User: The target is a putative acetyltransferase from Urinicoccus, possibly just one domain of it: MQDLIIRQARPQDGEKLLAYLKKIGGETDNLSFGEEGLPLSIQEEETYIQSMADQAGALIYLAFNQQDLVASVSLNPLPGRMGHRAEISLSILKDYWGQGLGSLLLEKALAYARNQGLEFIDLDVATDNTRALRLYEKFAFKKIARLEDYFKIQGNYKDFYRMTLDLRSK

The starting design is a 77-residue minibinder: MTLLEEMKANNGTPDEGIKFIKKLIRQTRSIEARAHLEDILKKFKEMRDAGVSDKEFKKIADKLAIMFVRYLETNPQ

Modelled complex:
């Protein structure tokens, strides 16, 4: 693994994060957006990052190769009666696959989730994304549903698994 | 007009914001996305009942809109 720096996102990372999202969106059909990225201004992304930092149980960790943003993991707590749960999102630029970075980011996010008292971590993953599936199964995530025809991309349907991890001691 | 632009355009007063969030809830099928919208609706009603000025309401409401739209783009719905 290269000498990577992993830290929480800061509002000043907003421009880099938007650029990263365009790059990762162009690398895969596994995300809800493509190479266009997200329709947010730099200022709006900065606001998002600050709001995540201010929200209990929320997290954005970013991995940098020197100044280049190469991977991201986030936790998004659910509100109300689902407040014991958070959704996790993990993405890694293709050039950085196969180096243990996914395991490292996931370890850090789950440690944070346990520290915050979260009880369940949920995610959706494409059924054909075998690399991600192996990673999540290694961390004991269980498939709990199949979301058929969940994405439609240029007339082609894509299925997802919903997976969950129970963080409670048993 | 993007969803974020539309939400911001309706955040001029608490009553406008409440009306628009109720509309979004009726249009949203995802339990998770609806829960986020219900949480926003609760906060809008609290700010209205507390007598928060329209300017202060818009500042907070626009932040909540950004969080929601970013949530939708990060999580498939």

Where does it sit?

Reply: Binder helix 4 lies along the target's helical stretch from E44 to M52 and reaches its loop residues S32 and L38. Binder helix 3 meets the target's L78, P79 and M82, near the strand residues E87 and R162. All structures and binding effects here are computed, not measured. Each step is compared with the template, the best design so far.

User: Binder T74, in helix 4, only grazes the target's S74, N76 and S89. Evaluate T74H: better binder, worse binder, or equivalent?

Reply: Equivalent, by prediction. Histidine merely brushes the target's S32 and S89. Binder P76 and Q77 gain contacts, to no apparent net benefit, so the template stays.

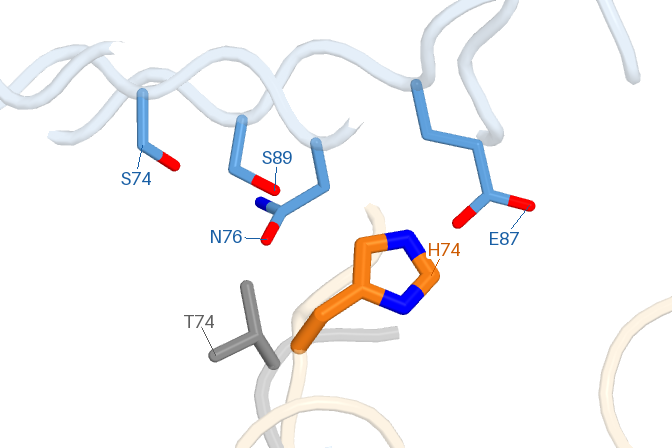
T74H near target S74, N76, E87 and S89, with the old side chain gray, the new one orange and target residues blue. Dashes in these pictures mark polar contacts in a single prediction; a bond that most other predictions lack is treated as absent in the text.

User: Binder N75, in the loop after helix 4, skims the target's N76, E87 and S89. Is N75H a help, a hindrance, or neither?

Reply: A predicted help. Histidine rests against the target's E87 and hydrogen bonds to it, while binder E73 gains contact with target P39. The ring probably reaches a partner that asparagine scarcely could. N75H enters the template.

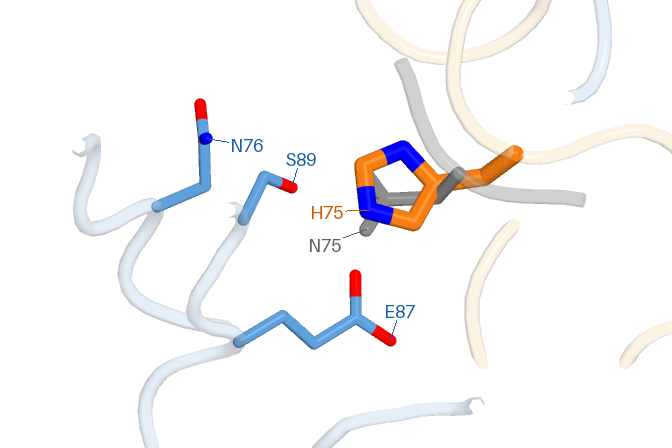
N75H with target N76, E87 and S89.

User: Binder E73, in helix 4, has a backbone hydrogen bond to target S32 and lies against L38 and P39. Does E73D cost us anything?

Reply: Yes, predicted binding is lost. Aspartate keeps the hydrogen bond and L38 but loses P39, and binder T74 leaves target L38. It likely offers too little nonpolar surface to this greasy loop. E73 stays.

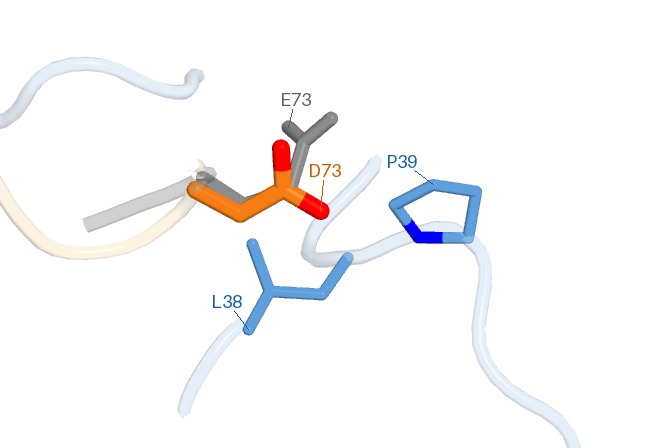
E73D beside target L38 and P39.

User: Binder K63, in helix 4, touches target T47. Does the K63Y variant hold on as well as before?

Reply: No, it is predicted to hold on far less well, so K63 stays. Tyrosine still touches T47, and binder D39 loses target P79. The bulky ring may shift the binder, but the contacts don't explain so large a drop.

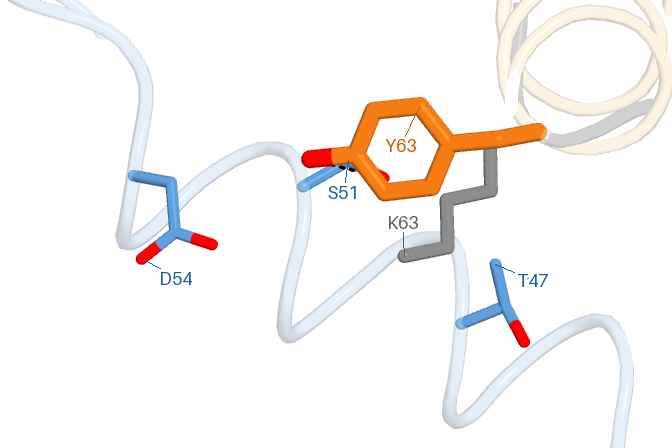
K63Y with target T47, S51 and D54.

User: Binder E32, in helix 3, touches target L78 and forms a salt bridge with R162, while sitting near the like-charged E87. How does E32K rate: better, worse, or equivalent?

Reply: A far better binder, as modelled. Lysine keeps L78 and forms a salt bridge with target E87, although it now faces like charge at R162. Binder H75 loses its hydrogen bond to E87, while binder R70 and T74 settle against target E45 and F33, respectively. Pairing with E87 apparently matters more than pairing with R162. E32K joins N75H in the template.

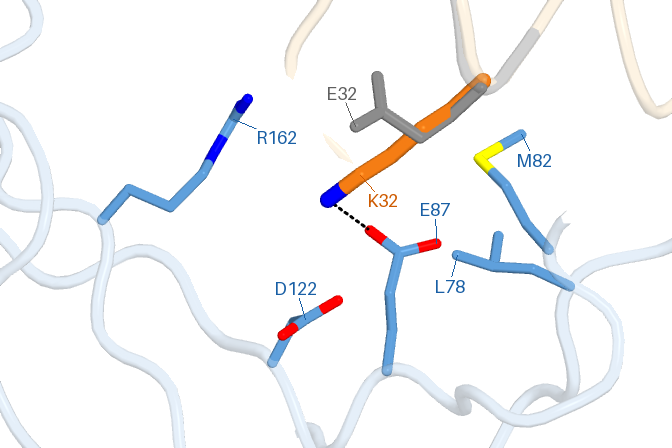
E32K among target L78, M82, E87, D122 and R162.

User: Binder Q77, the last residue, has only glancing contact with target Y150. What is the verdict on Q77M: help, hindrance, or neither?

Reply: A hindrance, by prediction. Methionine gains a backbone hydrogen bond to Y150, so the contacts don't account for the loss. Q77 is retained.

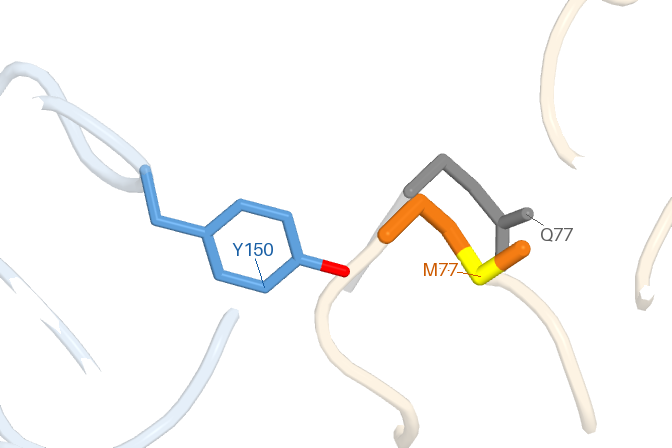
Q77M next to target Y150.

User: Binder I66, in helix 4, nestles against the target's E44, T47 and Y48. Is there a binding cost to I66T?

Reply: Yes, a loss is predicted. Threonine keeps E44 and T47 but no longer reaches Y48. Being smaller and more polar, it probably covers this aromatic patch poorly. I66 stays.

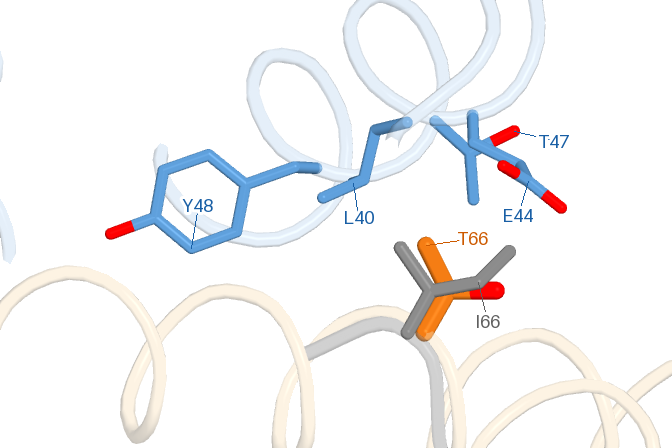
I66T with target L40, E44, T47 and Y48.

User: With I66Q replacing that same isoleucine, does the binder hold on as well?

Reply: No, its predicted hold is far weaker. No reliable binding arrangement emerges, so there are no contacts to interpret. Together with threonine, this suggests that the position needs a hydrophobic side chain and that length is no substitute. The template is unchanged.

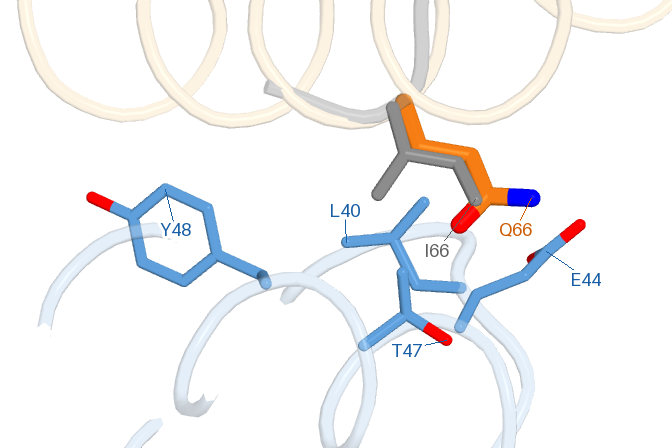
I66Q with target L40, E44, T47 and Y48.

User: Binder R70, in helix 4, lies against the target's L38, L40, E45 and Y48, with a salt bridge to E45. Evaluate R70H: better, worse, or equivalent?

Reply: A worse binder, in the predictions. Histidine keeps L38, L40 and Y48, but the salt bridge becomes a hydrogen bond, and binder T74 loses target F33. Arginine likely fits because it combines a long stem for the nonpolar residues with a charged tip for E45. R70 remains.

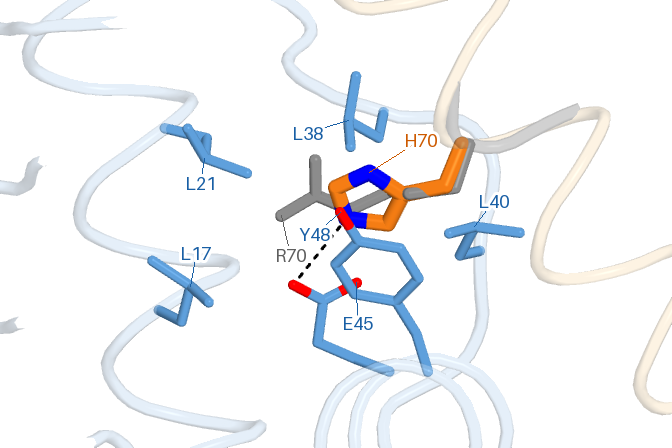
R70H among target L17, L21, L38, L40, E45 and Y48.

User: Binder K32 touches target L78 and pairs with E87, close to R162. Does K32R help, hinder, or neither?

Reply: Neither, really, as computed. Arginine keeps the E87 salt bridge, adds another to target D122 and touches M82, but it lies near both R85 and R162 of the target. The added attraction and repulsion may cancel. K32 stays.

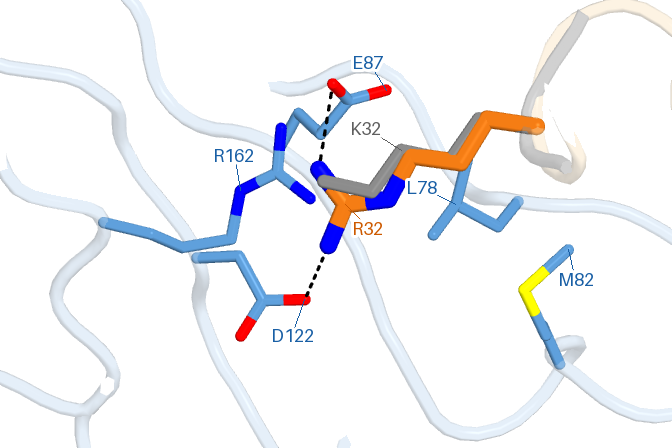
K32R among target L78, M82, E87, D122 and R162.

User: Does K32H, replacing the same lysine beside target L78 and E87, cost us anything?

Reply: Yes, a great deal of predicted binding. Histidine touches the target's L78, M82, E87 and D122, but offers E87 a hydrogen bond in place of the salt bridge, and several contacts elsewhere rearrange. Histidine is mostly uncharged, which probably explains the drop. Lysine is kept.

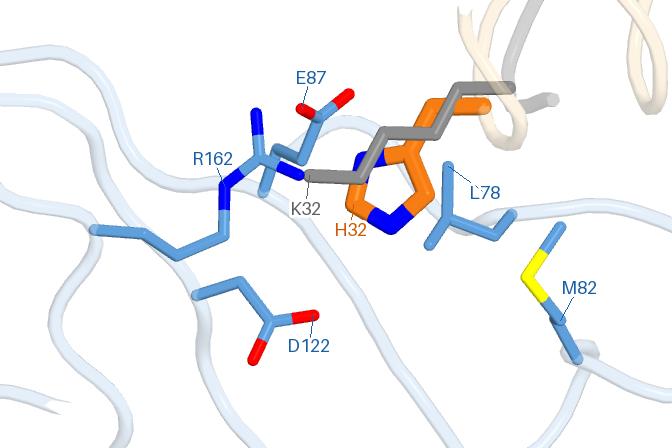
K32H among target L78, M82, E87, D122 and R162.

User: And with K32M at that position, does the binder hold on as well as before?

Reply: No, it is expected to hold on far less well. Methionine touches only target M82, and binder Y71 loses its contact and hydrogen bond with target E87. Methionine resembles lysine in shape but lacks its charge, so positive charge seems to be what this position needs. K32 remains.

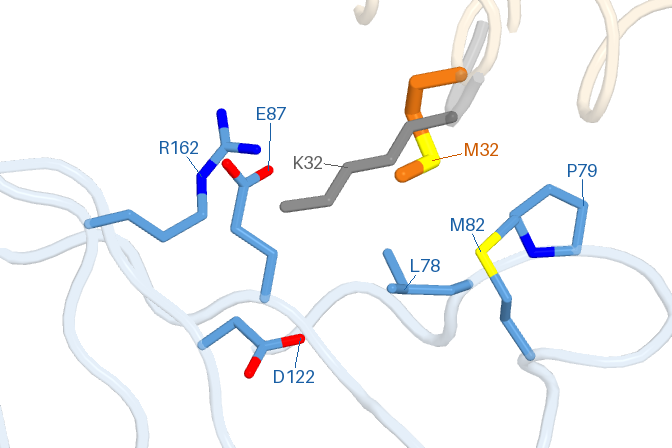
K32M with target L78, P79, M82, E87, D122 and R162.

User: Binder D39, in helix 3, rests on target P79. Is D39R better, worse, or equivalent?

Reply: Equivalent, as modelled. Arginine rests on P79 too. Neither residue has a salt bridge here, which may be why reversing the charge matters so little. D39 stays.

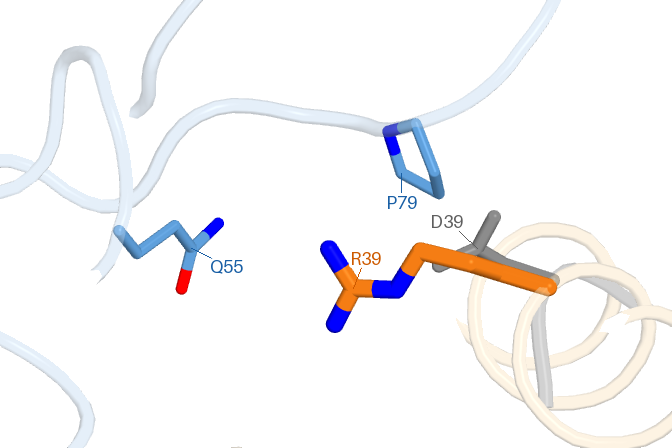
D39R near target Q55 and P79.

User: In the current template, binder E73 touches target P39 and keeps its backbone hydrogen bond to S32. Your verdict on E73L: help, hindrance, or neither?

Reply: A predicted help. Leucine preserves the hydrogen bond and spreads across the target's L38, P39 and L40. It is about as long as aspartate, so their opposite outcomes point to nonpolar surface as what this loop favors. E73L enters the template.

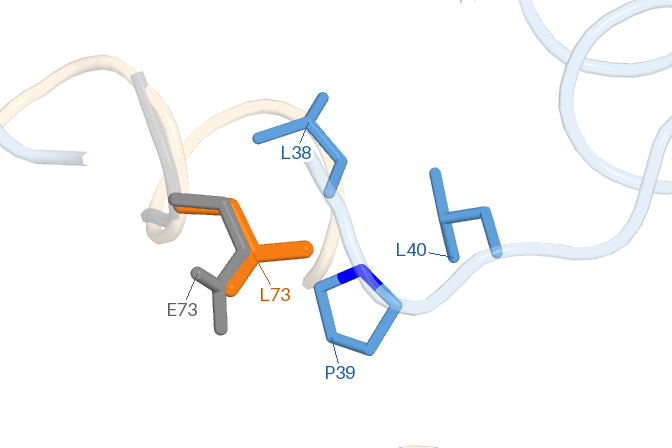
E73L against target L38, P39 and L40.

User: Back at binder K63, which touches target T47, does K63P cost any binding?

Reply: No cost is predicted; binding holds. Proline also touches T47. Lysine's charge thus seems dispensable, and tyrosine's trouble was more plausibly its bulk. With no gain, K63 stays.

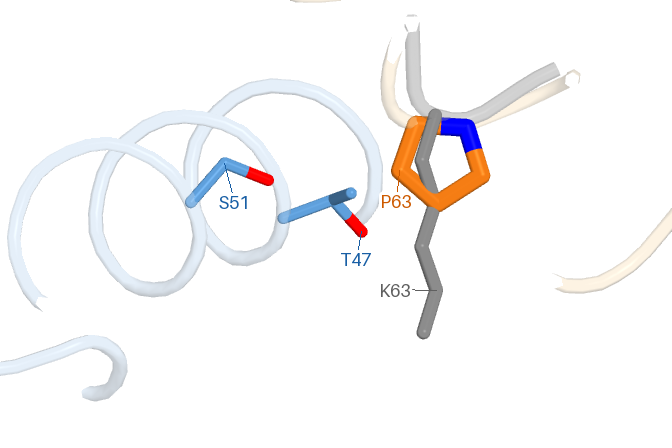
K63P beside target T47 and S51.

User: Binder Y71, in helix 4, lies against the target's N76 and E87 and hydrogen bonds to E87. Does the Y71R variant hold on as well?

Reply: No, its predicted hold is weaker. Arginine hydrogen bonds to the target's Q55 and N76 but leaves E87, despite their opposite charges. Binder L73 also loses target L40, and binder P76 loses target Y150. Tyrosine's rigid ring probably places its hydroxyl at E87 in a way that flexible arginine does not match. Y71 is kept.

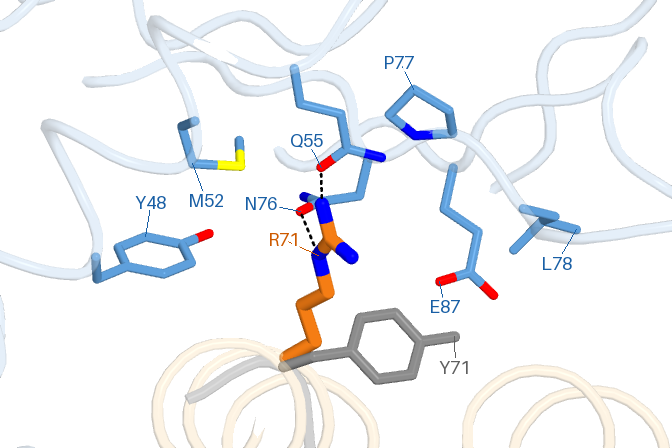
Y71R among target Y48, M52, Q55, N76, P77, L78 and E87.

User: Which design comes out best overall?

Reply: The one carrying E32K+E73L+N75H, predicted to bind far better than the start, with a confidently modelled interface: MTLLEEMKANNGTPDEGIKFIKKLIRQTRSIKARAHLEDILKKFKEMRDAGVSDKEFKKIADKLAIMFVRYLLTHPQ

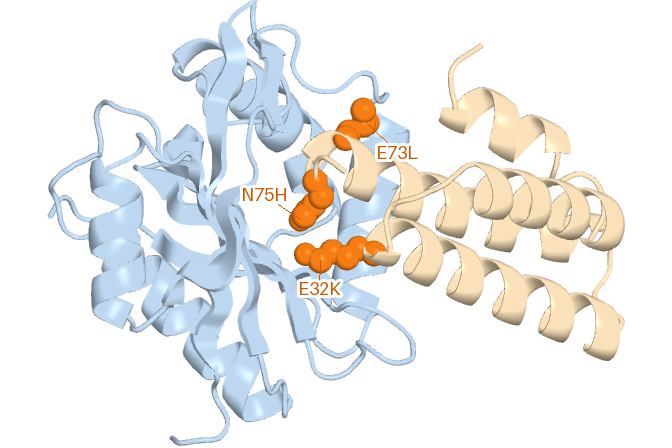
The final complex, with the target pale blue, the binder pale orange and the side chains that differ from the start as orange spheres.

User: What does this target want from a binder?

Reply: The predictions favor a binder that engages the target's E87, with lysine or arginine at binder position 32, tyrosine at 71 and histidine at 75. Along helix 4, they favor hydrophobic isoleucine at 66 against target Y48, arginine at 70 paired with target E45, and leucine at 73 over the target's L38 to L40 loop.

Binder M67 on target Y48, S51 and M52, and the binder K8 salt bridge to target E44, persist but are untested. Binder positions 39, 63 and 74 tolerate arginine, proline and histidine, respectively, without predicted gain.

The predictions argue against acidic or uncharged residues at binder position 32, polar ones at 66 and acidic ones at 73, as well as tyrosine at 63, histidine at 70, arginine at 71 and methionine at 77.